# Side-chain changes in a minibinder against a cyanobacterial metal-sensing repressor

The target was a metal-sensing transcriptional repressor from Cyanophyceae: MSTESHSHFSPSVHSHPHHHSEESLRAIVNRLSRIEGHVRGIKTMVQDSRPCPEVLIQIAAVRGALDRVARLILDEHLDKCVTRAAQEGRIDQELAELKAALDHFLG

The starting design was a 67-residue minibinder: SMEGLRKLREMLELWQAKVAASPGGKMSRAVAVKAAKLFLESFRRIMDGEGDPDEVVQEFAEFLEAQ

This is the structural model for those sequences.
């Protein structure tokens, strides 16, 4: 039953068409994990009765970090819009989607 | 910042207006790809604080008008 090894398989060309999406997701998740820990720290500050200005500074920092995450998510969305425009050529639907997202996010 | 996102919305409105003004309400595939790439570059410049946001929007508007 001994058979020759078939370890000669080589990766296909374009075997990783989604690597940049996975890397973007990982970066976003890592930043959110850090924000989660930051918020936990703020909770501890409040429980320890730290001064209001100190807590507000940390809340402002968390808001900034969340804005960074939102920007990364939007950047990935724009990359997908460019790809779909190149593949399909119908840009009006993609523009409407992006504008709707921005309208919802802007206050 | 929210100002950067408002500039992004302004560029989207310019792009939608160009598509509506184009024959048949469509933009050619080649033009759409170029516009999308310039849009993404412009967005990143604005959000990274690289250059004057009003100038970046104007450059995008001029690209669209030339098409």
């Amino acid at each position: 039953m001994s058979t020759e090894s078939h370890s000669h398989f080589s990766p296909s060309v374009h075997s990783h068409p989604h690597h940049h999406s996975e890397e973007s997701l990982r970066a976003i998740v890592n930043r959110l994990s850090r924000i989660e820990g930051h918020v936990r720290g703020i909770k501890t500050m409040v429980q320890d009765s730290r001064p209001c200005p100190e807590v507000l500074i940390q809340i402002a920092a968390v808001r900034g970090a969340l804005d960074r995450v939102a920007r990364l998510i939007l950047d990935e969305h724009l990359d997908k819009c460019v790809t779909r425009a190149a593949q399909e050529g119908r840009i009006d639907q993609e523009l409407a989607e992006l504008k709707a997202a921005l309208d919802h996010f802007l206050g | 910042s929210m100002e950067g996102l408002r500039k992004l919305r302004e560029m989207l409105e310019l792009w939608q207006a160009k598509v509506a003004a184009s024959p048949g309400g469509k933009m050619s595939r080649a033009v759409a790809v170029k516009a999308a790439k310039l849009f993404l570059e412009s967005f990143r410049r604005i959000m990274d604080g690289e250059g004057d946001p009003d100038e970046v929007v104007q450059e995008f508007a001029e690209f669209l008008e030339a098409q």

The site was largely helical. Target residues L74, L78, V82, L95, L98, L102, F105 and L106 formed a hydrophobic surface, accompanied by the charged R71, D75, D79, K99 and D103 and a loop carrying G89 and I91. The binder met it with its first two helices.

All structures and binding outcomes described here were computed, not measured. Each trial was made from, and compared with, the best design so far, called the baseline. Below, residues belong to the binder unless marked as the target's.

## Trial 1: R6→I and R9→A

With R6→I and R9→A in helix 1, predicted binding was unchanged. Position 6 only grazed target L106 in either form. Alanine at position 9 gave up a salt bridge to target D103 and most of the contact with target L106, suggesting that these were dispensable here. Neither mutation was kept.

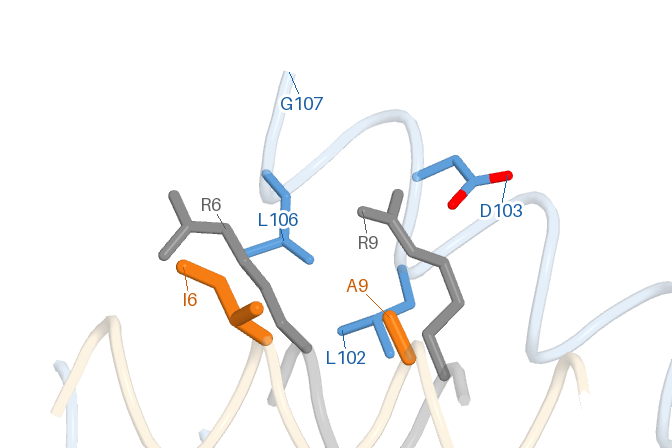
R6→I and R9→A near target L102, D103 and L106, with old side chains in gray, new ones in orange and target residues in blue. The close-ups each come from a single predicted structure, whose polar contacts are dashed; the description keeps to bonds found in a majority of the models.

## Trial 2: L5→F

L5→F in helix 1 greatly improved predicted binding and became the baseline. Leucine had rested against target F105 and L106. Phenylalanine kept both and also reached target A70, R71, L74 and L102. The larger ring probably filled hydrophobic space that leucine had left open.

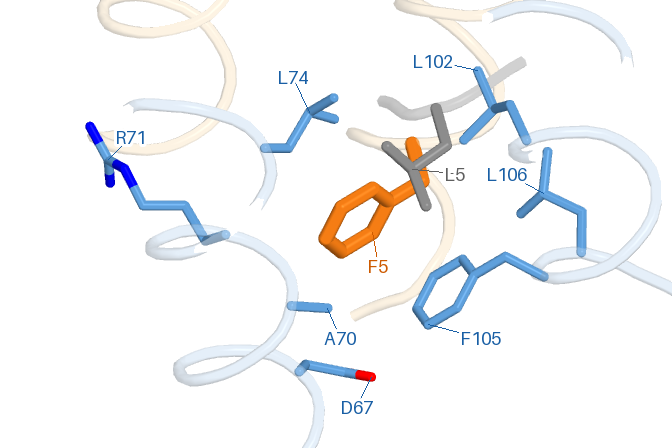
L5→F among target A70, R71, L74, L102, F105 and L106.

## Trial 3: L12→Y

The L12→Y variant was predicted to bind worse and was dropped. This helix 1 leucine had lain against target L98 and K99. Tyrosine hydrogen-bonded to the backbone of target L95 and A96 but lost target L98, while nearby E13 lost its salt bridge to target K99 and Q16 lost its packing. The ring may have been too bulky, disturbing more than its hydrogen bonds repaid.

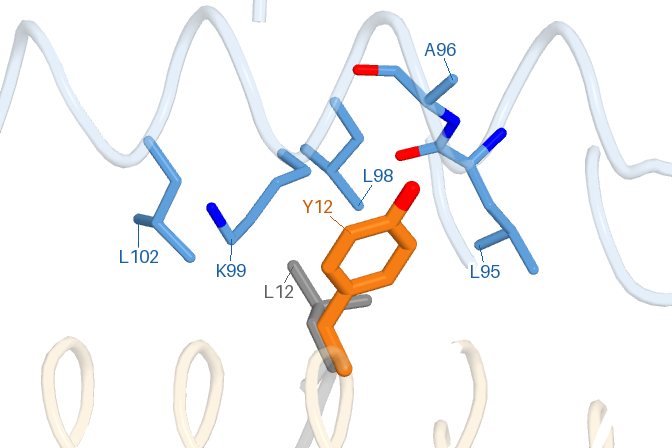
L12→Y beside target L95, A96, L98 and K99.

## Trial 4: V19→I

V19→I left predicted binding about the same, so the baseline stood. Valine in helix 1 had only brushed target D92 and L95. Isoleucine made firmer contact with target D92, but a charged aspartate probably offered little to a hydrocarbon side chain.

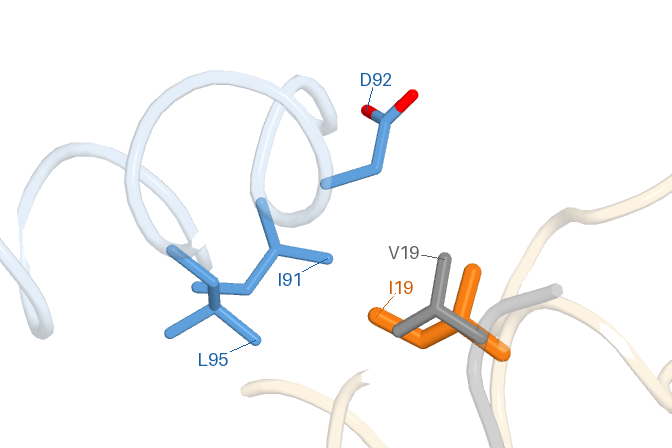
V19→I near target I91, D92 and L95.

## Trial 5: V31→T

Predicted binding was unchanged by V31→T in helix 2, and valine stayed. Neither side chain made steady contact with the target, which likely explains why a polar residue of similar shape was tolerated.

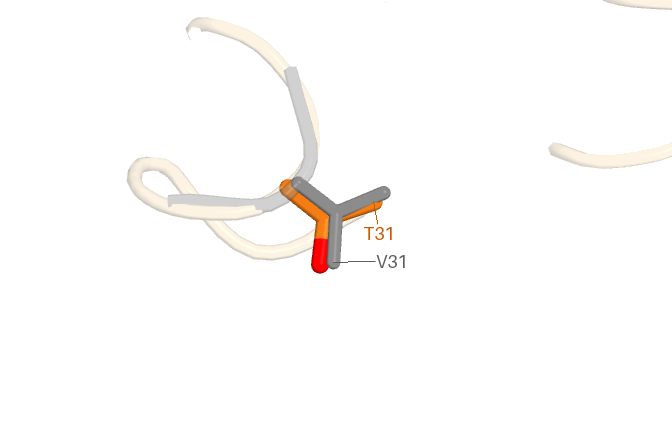
V31→T, with no target residue close enough to be drawn.

## Trial 6: L8→K

L8→K sharply reduced predicted binding and was discarded. Leucine in helix 1 had sat against target L102. The lysine variant could not be placed reliably on the target, so its contacts were unknown. A plausible cause was the cost of burying a charge against a hydrophobic surface.

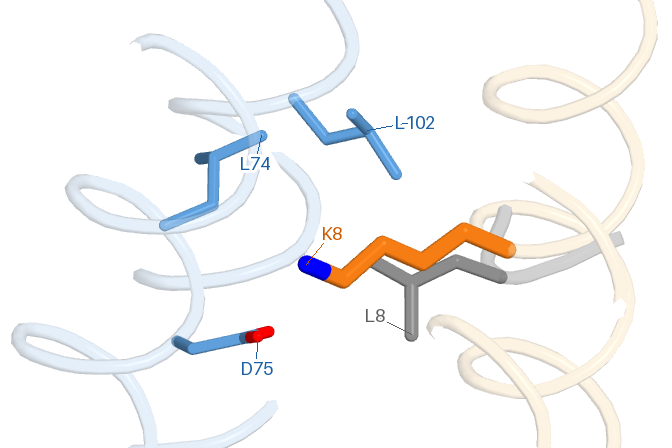
L8→K with target L74, D75 and L102.

## Trial 7: W15→L

W15→L made no appreciable difference to predicted binding and was not kept. Tryptophan in helix 1 had touched target I91 and L95, whereas leucine reached only the latter. Elsewhere, L40 gained contact with target V82. A smaller hydrophobic side chain seemed sufficient at position 15.

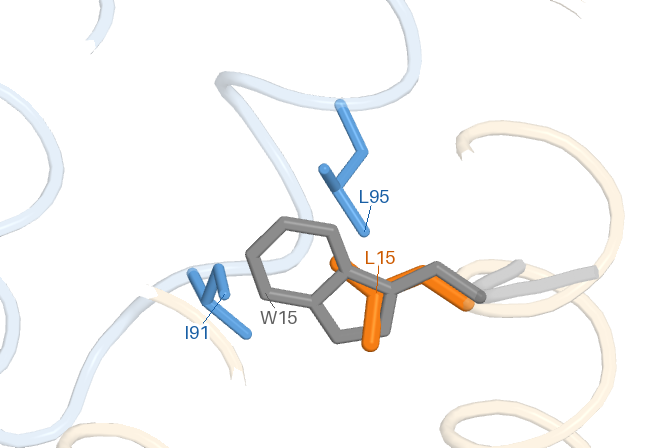
W15→L beside target I91 and L95.

## Trial 8: L12→I

The L12→I variant was predicted to bind about as well as the baseline, which stayed in place. Isoleucine preserved the contacts with target L98 and K99, consistent with a spot suited to a leucine-sized aliphatic group. R44 lost its salt bridge to target D75 at no evident cost.

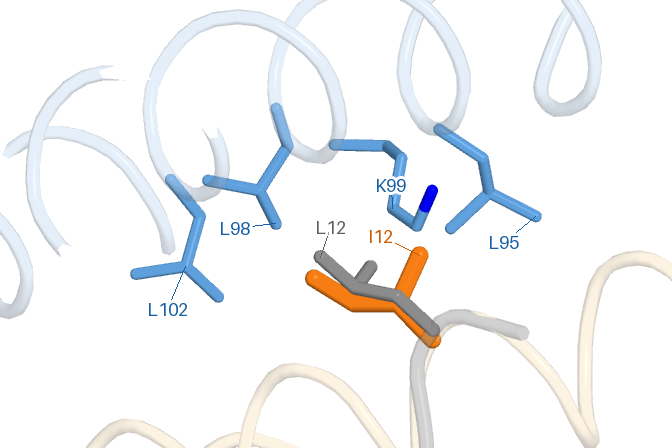
L12→I near target L95, L98, K99 and L102.

## Trial 9: L8→E

With L8→E, the design was predicted to bind far worse, and leucine was retained. Once again, replacing the side chain that met target L102 left no reliable model of the complex. Since both charges fared badly, the likely problem was the loss of hydrophobic character, whatever the sign.

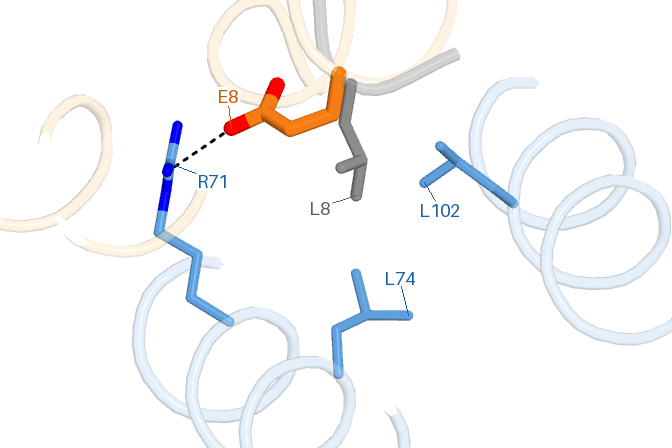
L8→E with target R71, L74 and L102.

## Trial 10: V19→I and R29→K

Together, V19→I and R29→K improved predicted binding, and both entered the baseline. I19 again met target D92. In helix 2, arginine had hydrogen-bonded to the backbone of target A86 and Q87. Lysine kept the first bond and lay against both residues, while L40 gained contact with target V82. Because V19→I alone had been neutral, the gain probably came from lysine or from the pairing.

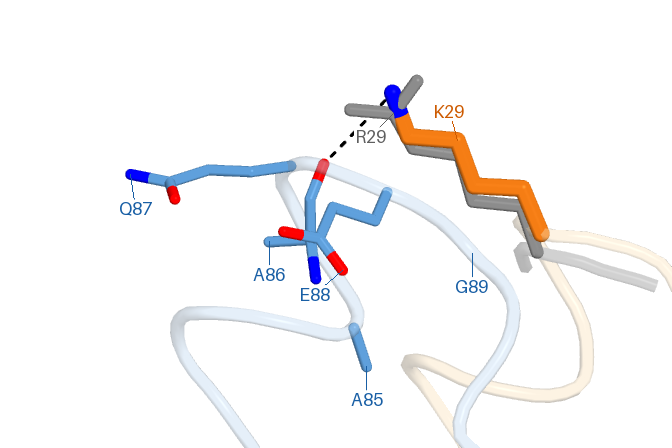
R29→K beside target A86, Q87 and G89.

## Trial 11: K29→M

Predicted binding fell steeply with K29→M, so lysine stayed. Methionine still touched target A86 but lost the backbone hydrogen bond and the contact with target Q87. These target residues lay near the end of a helix, where exposed carbonyls tend to welcome a positively charged donor. Methionine offered similar length without charge or donor, which probably explains the loss.

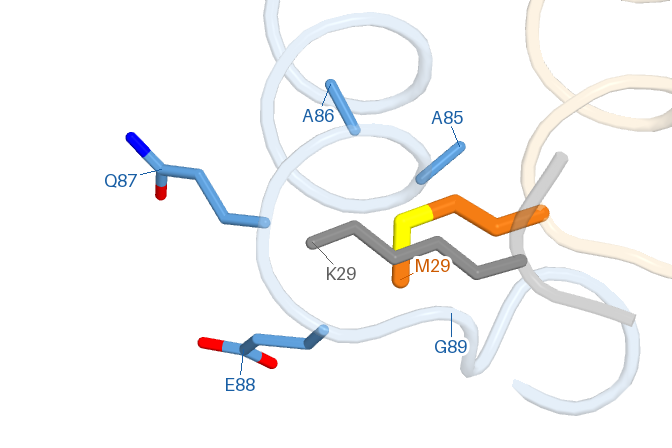
K29→M near target A85, A86 and Q87.

## Trial 12: F39→L

F39→L in helix 2 improved predicted binding and was carried forward. Both side chains contacted target L78, but with leucine in place, L8 reached that residue too. Removing the ring may have let the hydrophobic surfaces settle together better, although L40 lost contact with target V82 and F43 with target D75.

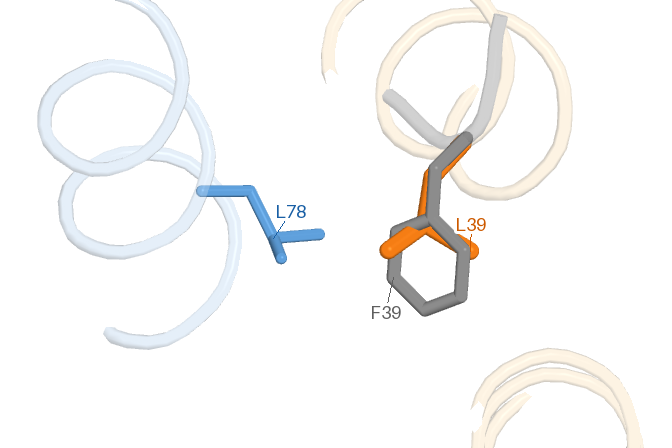
F39→L beside target L78.

## Trial 13: L12→I, K29→R and R44→Q

The combination of L12→I, K29→R and R44→Q was predicted to bind better and became the baseline. Position 12 kept target L98 and exchanged target K99 for target L95. Lysine at position 29 had by now only packing contacts, whereas arginine hydrogen-bonded to the backbone of target A86 and Q87 and touched target G89. In helix 2, Q44 gave up the salt bridge to target D75. The restored hydrogen bonds may have helped, but no mutation was tested alone on this baseline, so none could be credited.

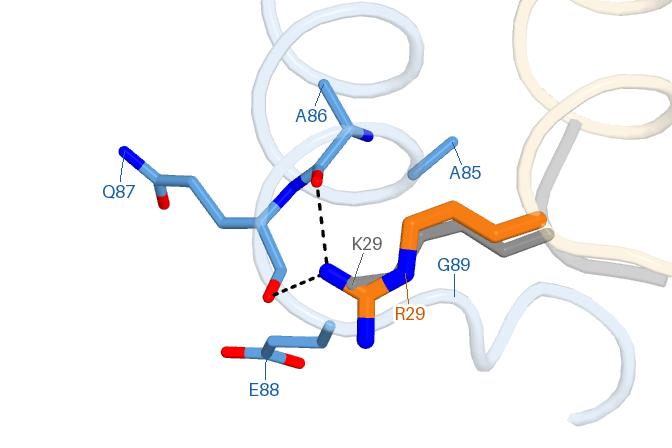
K29→R beside target A86, Q87 and G89.

## Trial 14: L40→Y

L40→Y in helix 2 left predicted binding unchanged and was not adopted. Tyrosine kept leucine's contacts with target L78 and D79 and added target D75. There was apparently room for a ring, but little to gain from reaching another aspartate.

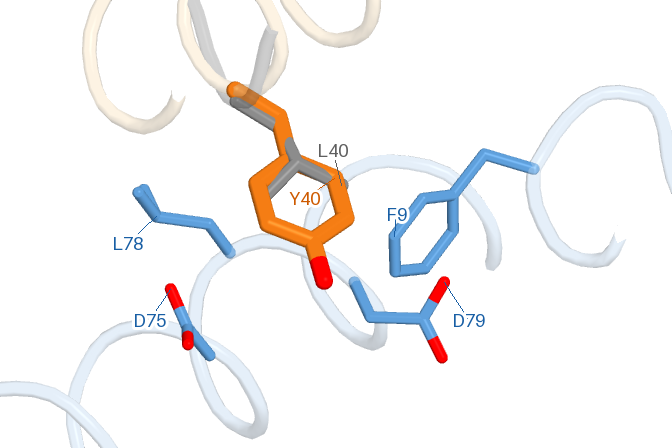
L40→Y near target D75, L78 and D79.

## Trial 15: E13→A

Predicted binding held steady with E13→A in helix 1, and the baseline kept glutamate. Alanine still touched target K99 but could not form the salt bridge. Such ion pairs often contribute little when water competes for both charges, as may have happened here.

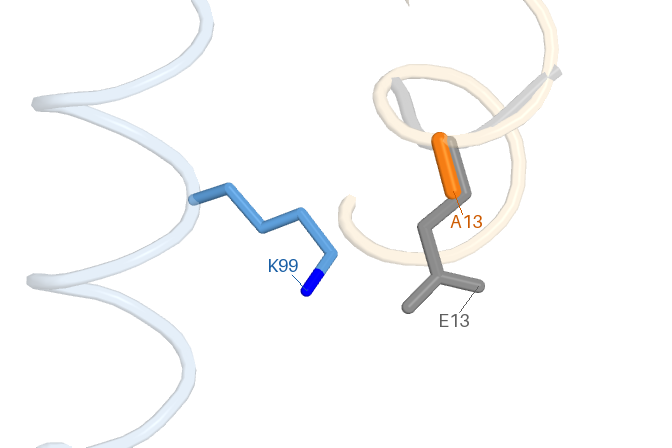
E13→A beside target K99.

## Trial 16: A32→S and K37→I

A32→S and K37→I, both in helix 2, had no net effect on predicted binding and were set aside. Alanine had only skimmed target A85 and I91, while serine hydrogen-bonded to the backbone of target G89. Position 37 met target V82 either way. The contacts did not explain why the new bond brought no benefit.

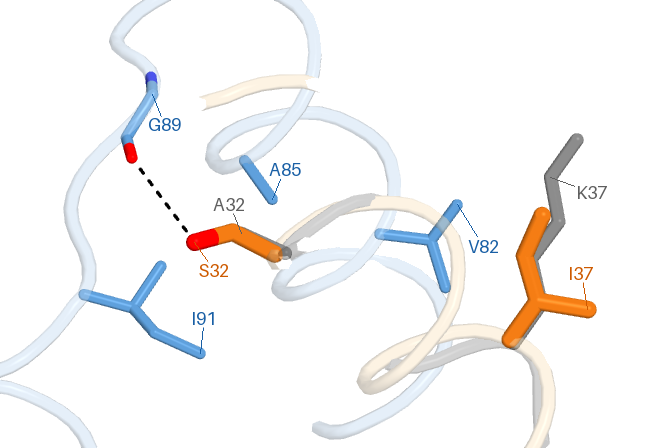
A32→S and K37→I near target V82, A85, G89 and I91.

## The final design

The best design overall came from trial 13: SMEGFRKLREMIELWQAKIAASPGGKMSRAVAVKAAKLLLESFQRIMDGEGDPDEVVQEFAEFLEAQ

It carried L5→F, L12→I, V19→I, F39→L and R44→Q, with position 29 back at arginine. Its interface was modelled confidently, and it was predicted to bind far better than the start.

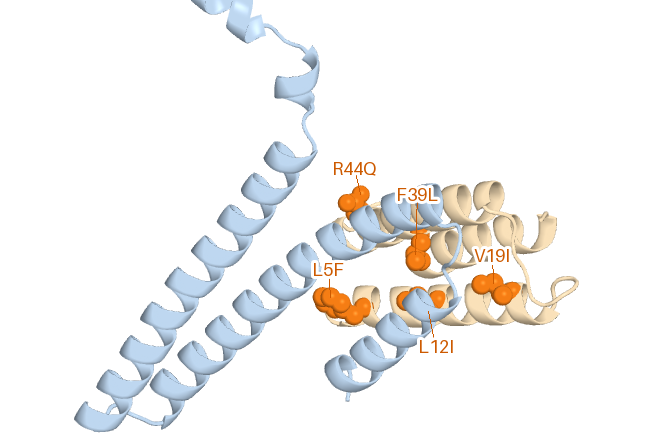
The final complex, with the target in pale blue, the binder in pale orange and side chains that differ from the start as orange spheres.

## What this target wants from a binder

The predictions favored a hydrophobic interface with side chains sized to each spot. That meant an aromatic ring at position 5, reaching from target L74 to target F105 and L106, and leucine at position 8 against target L102. Leucine or isoleucine suited position 12 beside target L98, and leucine was preferred over phenylalanine at position 39 beside target L78.

They also favored lysine or arginine at position 29, able to donate hydrogen bonds to the backbone around target A86 and Q87. The salt bridges from positions 9, 13 and 44 appeared dispensable in the variants tried.

The changes to avoid, according to the predictions, were a charge at position 8, bulky tyrosine at position 12 and a nonpolar side chain such as methionine at position 29.